The target is a DUF6894 domain-containing protein from Bradyrhizobium.

Target sequence: MTRYFFQITNGAPHDDDVGEELQDDHAAWVCAKRLARDIEDSLHPNGNWQVEVHDASGPVCVLRIQSKMLR

Starting binder sequence: NTRTVKLSDSEELEIKIEAEASYGRPTVILYGPGYSEDYHKRFTSTALNAFLDALDEQEAEGSVDADEVIDAAIDAAKEFVANN

Modelled complex:
Amino acid sequence: MTRYFFQITNGAPHDDDVGEELQDDHAAWVCAKRLARDIEDSLHPNGNWQVEVHDASGPVCVLRIQSKMLR
Amino acid sequence: NTRTVKLSDSEELEIKIEAEASYGRPTVILYGPGYSEDYHKRFTSTALNAFLDALDEQEAEGSVDADEVIDAAIDAAKEFVANN
């Protein structure tokens, strides 16, 4: 079990100081994808969303989602 | 990998995958029509869900082909624009 922290940003950083105990990096990546689906309901035009996953040793993985509304 | 897809003479769709420094996880950037905020949100949601669904399926199979994941998202985006 390792504690992972999920930083979700939409232009401005938002910290996760609670974290979640997960089996491994793959489980953390699955959670990151799940969070991306939850962000979907909050998407705004021209969004720049990032779900960044960290553990005690540093960054683990990143999922970036950008949308650009064409005129 | 980045692809730009022309949906009509006046519109372009670009779906981008950027290589990550840590662990090679894909990143998605969704360019698409605006018309209204609601339309763009529905477009983005459709393409993102198709992207994540294809990614989940391939990861469950043990092998990820980024081009196939991008193609799934592009196909969903094209279908959305054609039907809406």
């Amino acid at each position: 079990m390792t504690r992972y922290f999920f930083q979700i940003t939409n232009g401005a950083p938002h910290d996760d100081d609670v974290g979640e105990e997960l089996q491994d990096d793959h489980a953390a990546w699955v959670c990151a994808k799940r969070l991306a689906r939850d962000i979907e309901d909050s998407l705004h035009p021209n969004g720049n969303w990032q779900v960044e996953v960290h553990d005690a040793s540093g960054p683990v993985c990143v999922l970036r989602i950008q949308s650009k509304m064409l005129r | 990998n980045t692809r730009t897809v022309k949906l009509s003479d006046s519109e372009e769709l670009e779906i981008k995958i950027e290589a990550e420094a840590s662990y090679g996880r894909p990143t998605v950037i969704l360019y698409g029509p605006g018309y209204s905020e609601d339309y763009h949100k529905r477009f983005t949601s459709t393409a993102l869900n198709a992207f994540l669904d294809a990614l989940d399926e391939q990861e469950a199979e043990g092998s990820v082909d980024a081009d196939e994941v991008i193609d799934a998202a592009i196909d969903a985006a094209k279908e959305f624009v054609a039907n809406n």

All structures and binding changes here are computational predictions, not measurements.

Problem: Design 1 makes the replacements p.Thr27Asn, p.Tyr31Glu, p.Gly32Tyr and p.Leu55Trp. In the binder's third strand, Thr27 touches target Arg64, while Tyr31 and the Gly32 backbone meet target Lys68 and Leu70. Leu55, in its first helix, touches target Lys33. True or false: these changes cost predicted binding.

Solution: False; predicted binding is retained, and the starting binder remains the current lead. Asn27 hydrogen-bonds to target Arg64 and Trp55 reaches target Trp29, but Glu31 loses target Leu70. Tyr32 keeps the backbone hydrogen bonds. Gains and losses may cancel.

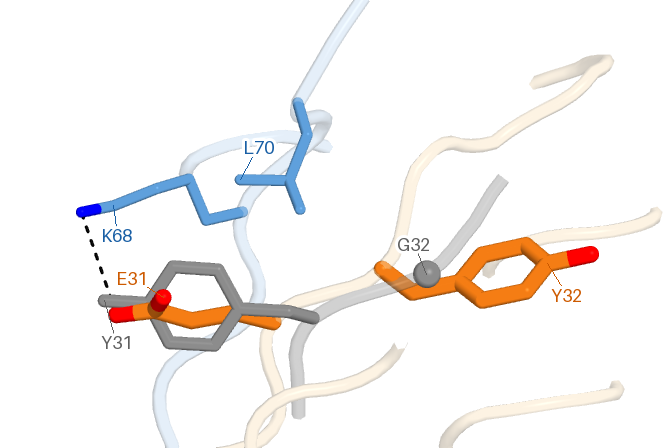
Binder p.Gly32Tyr and p.Tyr31Glu beside target Lys68 and Leu70, with old side chains gray, new ones orange and target residues blue. The close-ups each come from a single predicted structure, whose polar contacts are dashed; some don't hold up in repeat predictions, and the text doesn't count them.

Problem: Design 2 combines p.Gly34Tyr, p.Glu37Phe and p.Glu59Met. The binder's loop residue Gly34 bonds to the backbone of target Leu70. In the helix, Glu37 touches target Pro45, and Glu59 hydrogen-bonds to target Trp29 and forms a salt bridge with target Lys33. Does the modelled hold strengthen?

Solution: No, predicted binding gets far weaker, and the lead stays. No reliable pose emerges. Methionine cannot keep the salt bridge, which may matter, though any of the three could be responsible.

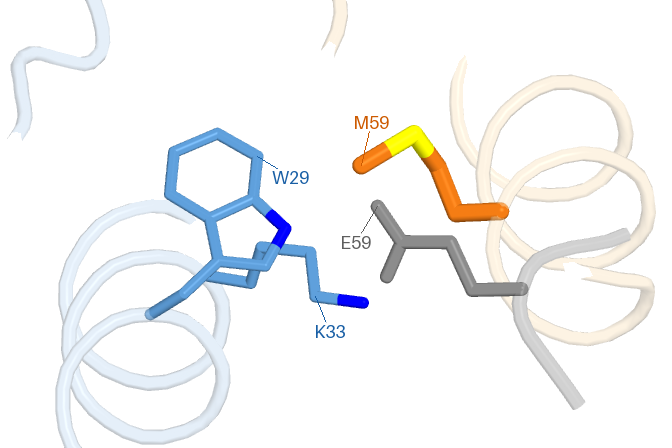
Binder p.Glu59Met, laid onto the earlier pose, beside target Trp29 and Lys33.

Problem: Design 3 carries p.Glu18Tyr, p.Arg25Ile, p.Gly32Phe and p.Ser45Asn. Binder Glu18, in the second strand, has no steady partner. In the third, Arg25 lies against target Trp29 and Gly32 pairs with the target backbone, while helical Ser45 hydrogen-bonds to target Glu40. Is this predicted to be a worse binder than the current lead?

Solution: No, it is predicted to bind about the same, and is not kept. Hydrophobic Ile25 touches target Trp29 and Cys61 through Leu63, Phe32 adds target Met69, and Asn45 bonds to the backbone of target Glu40. Extra contacts need not improve a design.

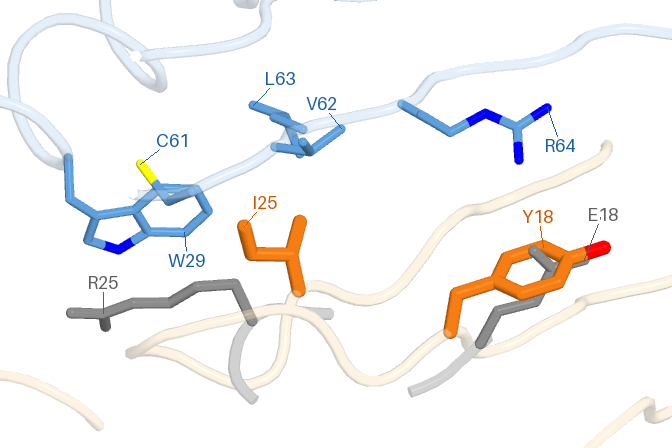
Binder p.Arg25Ile and p.Glu18Tyr with target Trp29 and Cys61 through Arg64.

Problem: Design 4 introduces p.Tyr23Lys, p.Arg25Met, p.Gly32Val and p.Ser36Leu in and around the third strand. Binder Tyr23 touches target Val60 and Cys61, Arg25 touches target Trp29, Gly32 bonds to target Lys68 and Leu70, and Ser36 grazes target Met69. Is computed binding unchanged?

Solution: Yes, essentially unchanged in the model, so the lead stands. Met25 adds target Cys61 as Lys23 loses it. Val32 gives up its backbone bonds and neighbouring ones go too, perhaps offset by new contacts such as binder Tyr31 bonding to target Gln66.

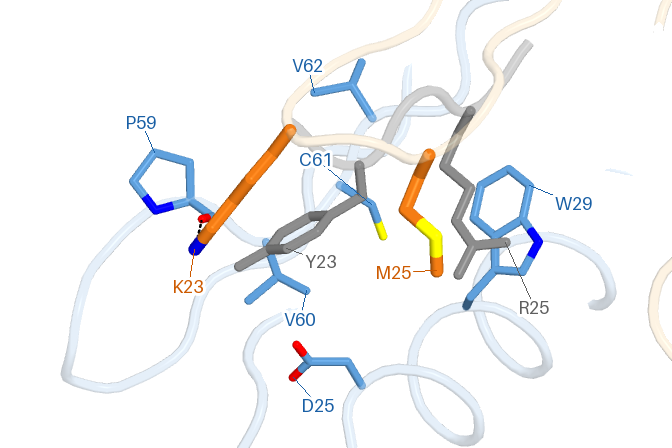
Binder p.Tyr23Lys and p.Arg25Met near target Trp29, Val60 and Cys61.

Problem: Design 5 alters the helix with p.His40Val, p.Asn49Trp and p.Asp56Trp. Binder His40 touches target Pro45 and Met69, Asn49 hydrogen-bonds to target Arg37 and Glu40, and Asp56 forms salt bridges with target Lys33 and Arg37. Which way does predicted affinity move?

Solution: Steeply downward in the prediction, and the design is dropped. Its placement is uncertain, but two bulky tryptophans plausibly suit this charged patch poorly compared with small polar partners.

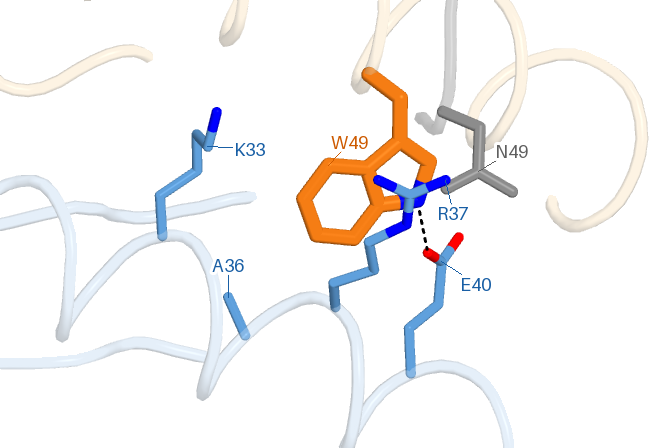
Binder p.Asn49Trp facing target Lys33, Ala36, Arg37 and Glu40.

Problem: Design 6 brings p.Ile29Met, p.Tyr31Leu, p.Ser36Asn and p.Leu48His. Binder Ile29 and Tyr31 lie along target Gln66, Lys68 and Leu70, Ser36 skims target Met69, and helical Leu48 rests on target Ile65. Is stronger binding expected?

Solution: No, expected binding weakens, and the lead is unchanged. There is no dependable structure to inspect. Putting polar histidine against hydrophobic target Ile65 is one possible cause.

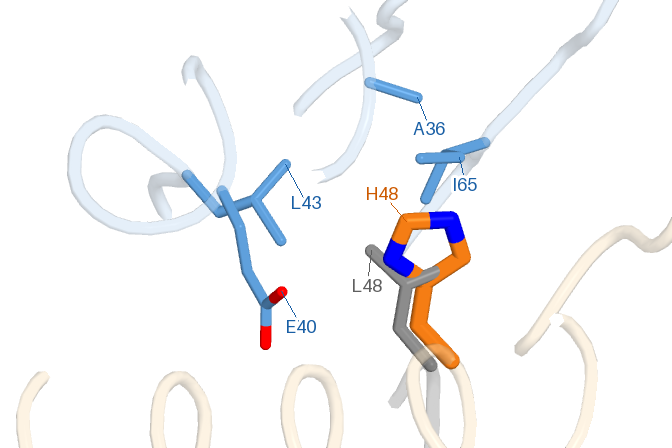
Binder p.Leu48His among target Ala36, Glu40, Leu43 and Ile65.

Problem: Design 7 has p.Tyr31Met, p.Glu37Asn and p.Lys41Arg. Binder Tyr31 touches target Lys68 and Leu70, Glu37 touches target Pro45, and helical Lys41 hydrogen-bonds to the backbone of target Asp41. True or false: some predicted binding is lost.

Solution: False; predicted binding holds, though the lead is not displaced. Met31 keeps only target Lys68, Asn37 still meets target Pro45, and Arg41 merely brushes target Glu40 and Leu43. The bond to target Asp41 appears dispensable.

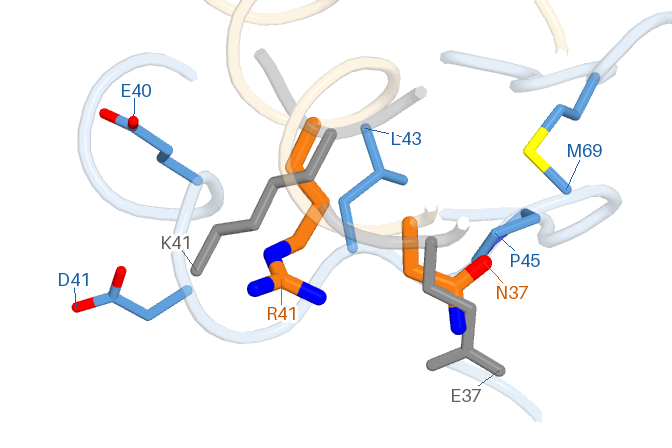
Binder p.Lys41Arg and p.Glu37Asn near target Glu40, Asp41, Leu43 and Pro45.

Problem: Design 8 joins p.Pro33Ile, p.Gly34Trp, p.Asp53Tyr and p.Asp56Trp. In the binder's loop, Pro33 grazes target Met69 and Leu70, and Gly34 bonds to the latter. Both helical aspartates pair with target Arg37, and Asp56 also with target Lys33. Does the computed grip tighten?

Solution: No, computed binding is much weaker, and nothing is carried forward. With no trustworthy pose, the cause is a guess: aromatic rings cannot replace the acids' charge, and large residues may strain the loop.

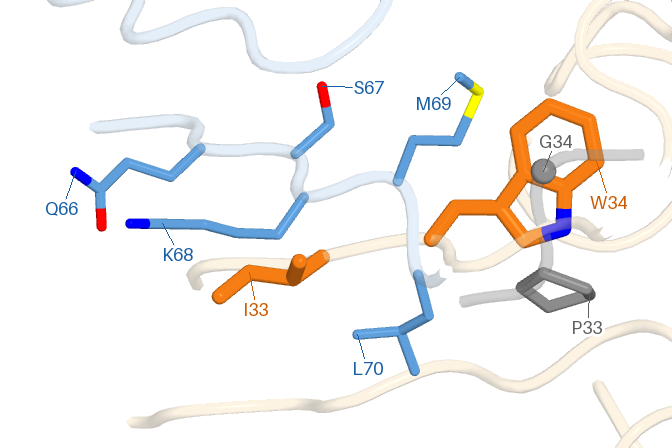
Binder p.Gly34Trp and p.Pro33Ile, laid onto the earlier pose, along target Gln66 through Leu70.

Problem: Design 9 makes p.Leu13Val, p.Pro26Met, p.Thr44Ala and p.Gln58Ser. Binder Leu13 (second strand) and Gln58 (helix) lack steady target contacts. Pro26 (third strand) touches target Trp29, and Thr44 (helix) brushes target Leu43 and Ser67. Does the model make this a worse binder?

Solution: No, it is predicted to bind better and becomes the current lead. Met26 forms backbone hydrogen bonds with target Val62 and Arg64 and nestles against target Leu63 and Ile65. Ala44 touches target Leu43. Proline lacks a backbone NH, so replacing it probably extends the strand pairing, although that replacement is not tested alone.

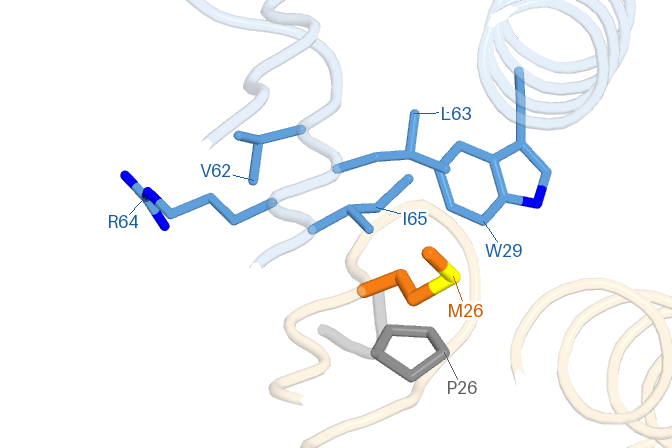
Binder p.Pro26Met with target Trp29 and Val62 through Ile65.

Problem: Design 10 adds p.Gly24Met, p.Arg25Phe and p.His40Trp. Binder Gly24 now bonds to the backbone of target Val62, which Arg25 also touches, and His40 meets target Pro45 and Ser67 through Met69. Do these leave predicted binding unchanged?

Solution: Yes, the prediction is about level, and the lead stays. Met24 trades its backbone bond for packing against target Asp25, Trp29 and Cys61, Phe25 makes only glancing contact, and Trp40 gains target His44 but loses target Met69. The exchanges seem to balance.

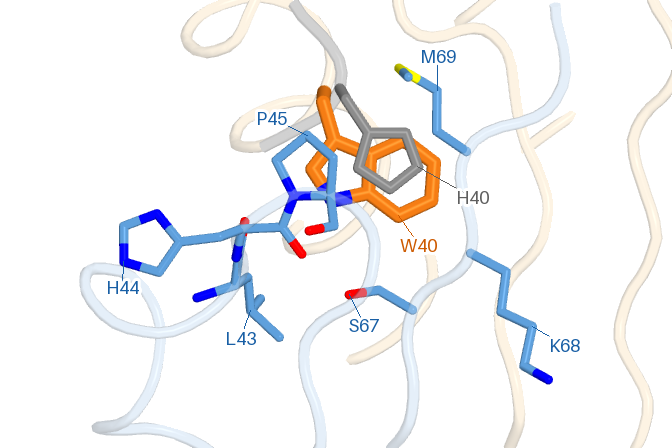
Binder p.His40Trp amid target Leu43 through Pro45 and Ser67 through Met69.

Problem: Design 11 restores a starting residue with p.Ala44Thr. Binder Ala44 sits against target Leu43. In which direction does modelled affinity go?

Solution: Upward in the model, making this the current lead. Thr44 only brushes target Leu43 and Ser67, while binder Leu48 swaps target Glu40 for Ile39, a hydrophobic partner that may suit it better. Design 9's gain therefore probably comes from among its other replacements.

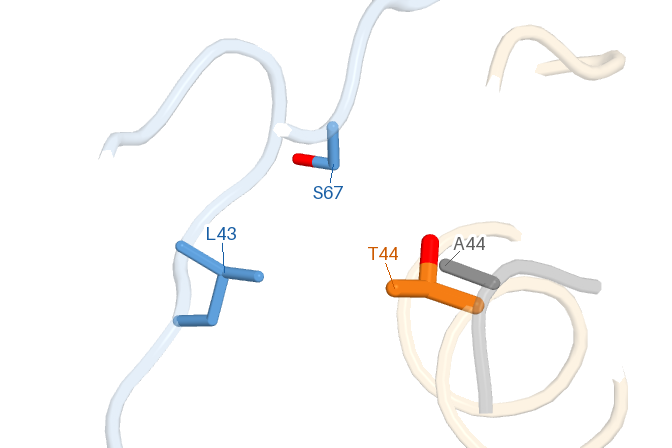
Binder p.Ala44Thr beside target Leu43 and Ser67.

Problem: Design 12 makes only p.Ala21Asn, in the binder's second strand, where alanine has no steady target contact. Does it bring stronger predicted binding than the current lead's?

Solution: No, predicted binding weakens greatly, and the design is set aside. Asn21 finds no steady partner either, and nearby binder Tyr23 loses target His26 and Trp29. The adjoining loop may be disturbed in this pose, but the contacts do not fully explain so large a drop.

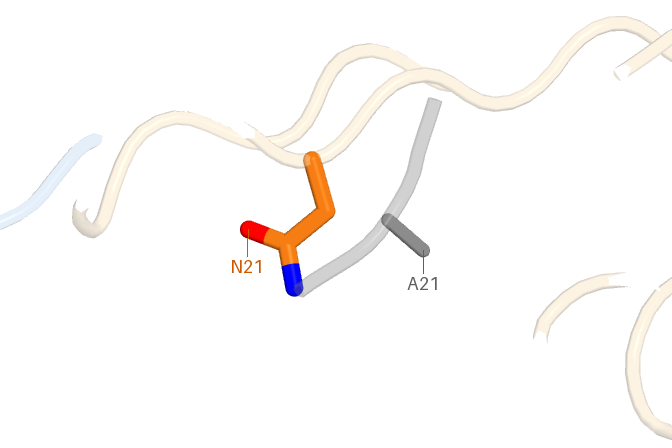
Binder p.Ala21Asn, with no target residue close enough to draw.

Problem: Design 13 combines p.Tyr23His, p.Ile29His, p.Gly32Leu and p.Glu59Val. Binder Tyr23 meets target His26 and Trp29, Ile29 touches target Gln66 and Lys68, Gly32 pairs with the target backbone, and Glu59 bonds to target Trp29 and Lys33. True or false: expected binding suffers.

Solution: True, much of the expected binding is lost, so the lead remains. The binder cannot be placed with confidence. As in design 2, removing the charge of binder Glu59 is a suspect, again mixed with other changes.

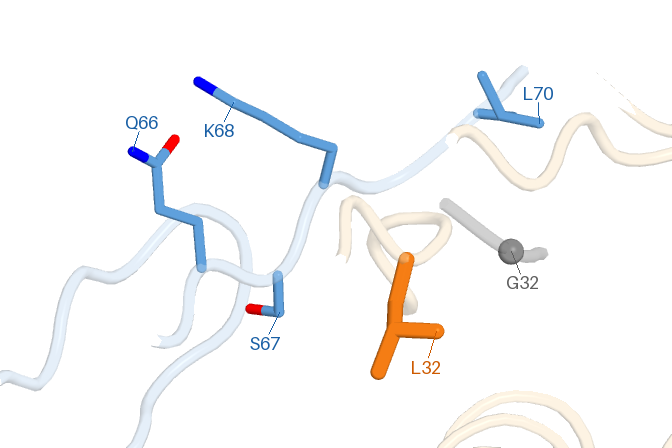
Binder p.Gly32Leu, laid onto the earlier pose, near target Gln66, Ser67, Lys68 and Leu70.

Problem: Design 14 tries p.Gly34Ala. In the current lead, this loop glycine lightly touches target Met69 and Leu70. Does the added methyl group strengthen the modelled hold?

Solution: No, modelled binding gets weaker, and glycine stays. Ala34 does contact target Met69, but the loop may need backbone angles that favor glycine. That would also fit designs 2 and 8.

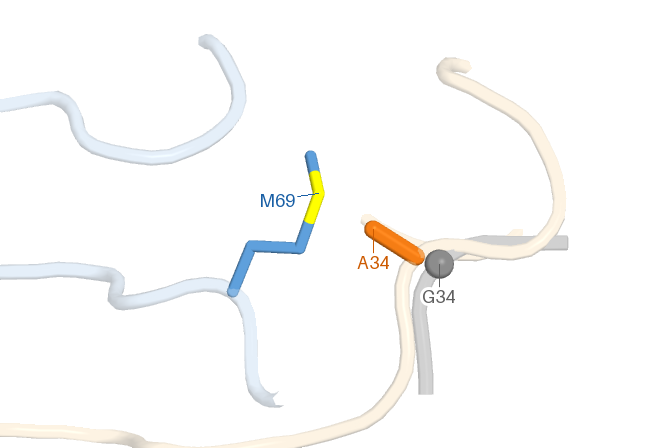
Binder p.Gly34Ala beside target Met69.

Problem: Design 15 groups p.Ala21Asn, p.Tyr39Phe and p.His40Ile. Binder Ala21 and helical Tyr39 have no steady target contacts, while His40 touches target Pro45 and Met69. Is the predicted result a worse binder than the current lead?

Solution: No, it is predicted to bind better and takes the lead. The pose shifts so that the binder's second strand, in place of its third, pairs with the target, with Glu12 and Glu14 bonding to the backbone of target Leu70 and Lys68. Asn21 now touches target Trp29, Ile40 keeps target Pro45 and Met69, and Phe39 has no steady partner. The new pose may explain why Asn21 is acceptable here yet costly alone; no single replacement can take the credit.

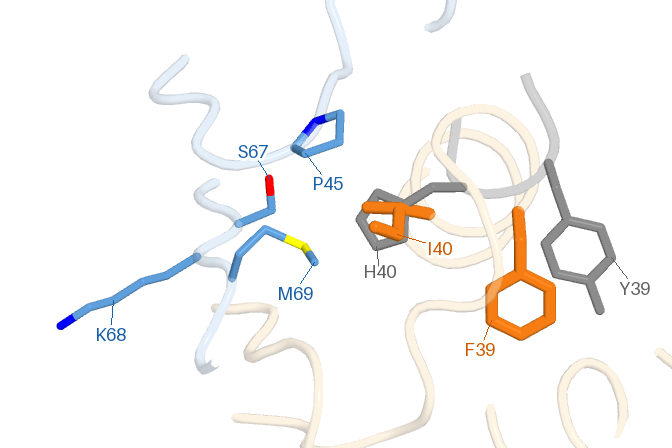
Binder p.His40Ile and p.Tyr39Phe with target Pro45 and Ser67 through Met69.

Problem: Design 16 removes a hydroxyl group with p.Tyr31Phe. Binder Tyr31 rests against target Leu70. Does computed binding stay unchanged?

Solution: No, computed binding falls sharply, and tyrosine is kept. Phe31 still touches target Leu70, but the pose shifts back toward third-strand pairing, losing the backbone bonds of binder Glu12 and Glu14. The hydroxyl may favor the second-strand arrangement, though its target contacts do not show how.

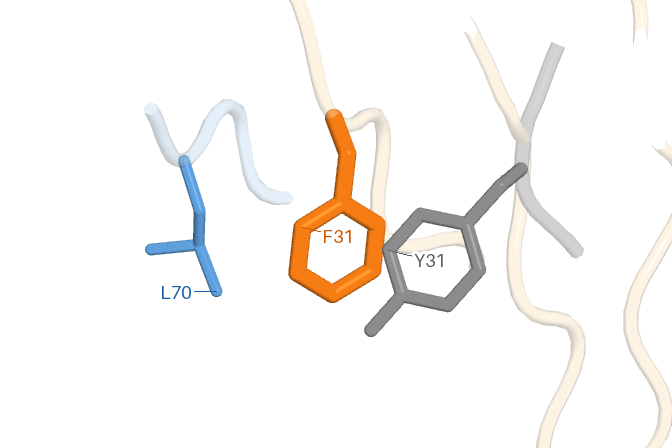
Binder p.Tyr31Phe beside target Leu70, with the old binder laid onto the new pose.

The best overall is design 15, which has a confidently modelled interface and is predicted to bind far better than the start. It carries p.Leu13Val, p.Ala21Asn, p.Pro26Met, p.Tyr39Phe, p.His40Ile and p.Gln58Ser.

Final binder sequence: NTRTVKLSDSEEVEIKIEAENSYGRMTVILYGPGYSEDFIKRFTSTALNAFLDALDESEAEGSVDADEVIDAAIDAAKEFVANN

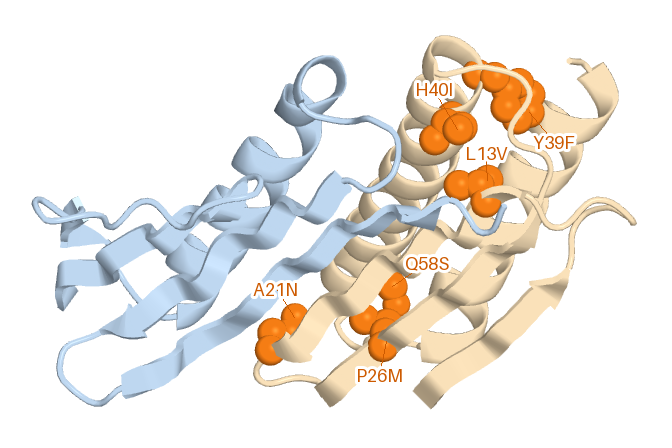
The final complex, with the target pale blue, the binder pale orange and side chains that differ from the start as orange spheres.

The predictions favor a binder that lays a strand along target Val62 through Leu70. In the best design, the backbones of binder Glu12, Glu14, Lys16, Glu18 and Glu20 do this, and Glu18 adds a salt bridge to target Arg64. Binder Ala19 and Asn21 meet target Trp29 at one end, while Val13 and Tyr31 cover target Met69 and Leu70 at the other.

They also favor a helix offering both nonpolar surface and negative charge. Binder Ile40, Thr44, Leu48 and Leu52 cover target Pro45, Met69, Leu43, Ile39, Ile65 and Ala36, while acidic Asp53, Asp56 and Glu59 pair with target Lys33 and Arg37.

Single replacements argue for glycine at binder position 34, threonine over alanine at 44 and, in the final pose, tyrosine at 31, and against introducing Asn21 alone. Less directly, grouped replacements warn against losing the acids at 53, 56 and 59, making position 48 polar, or leaving proline in the pairing strand.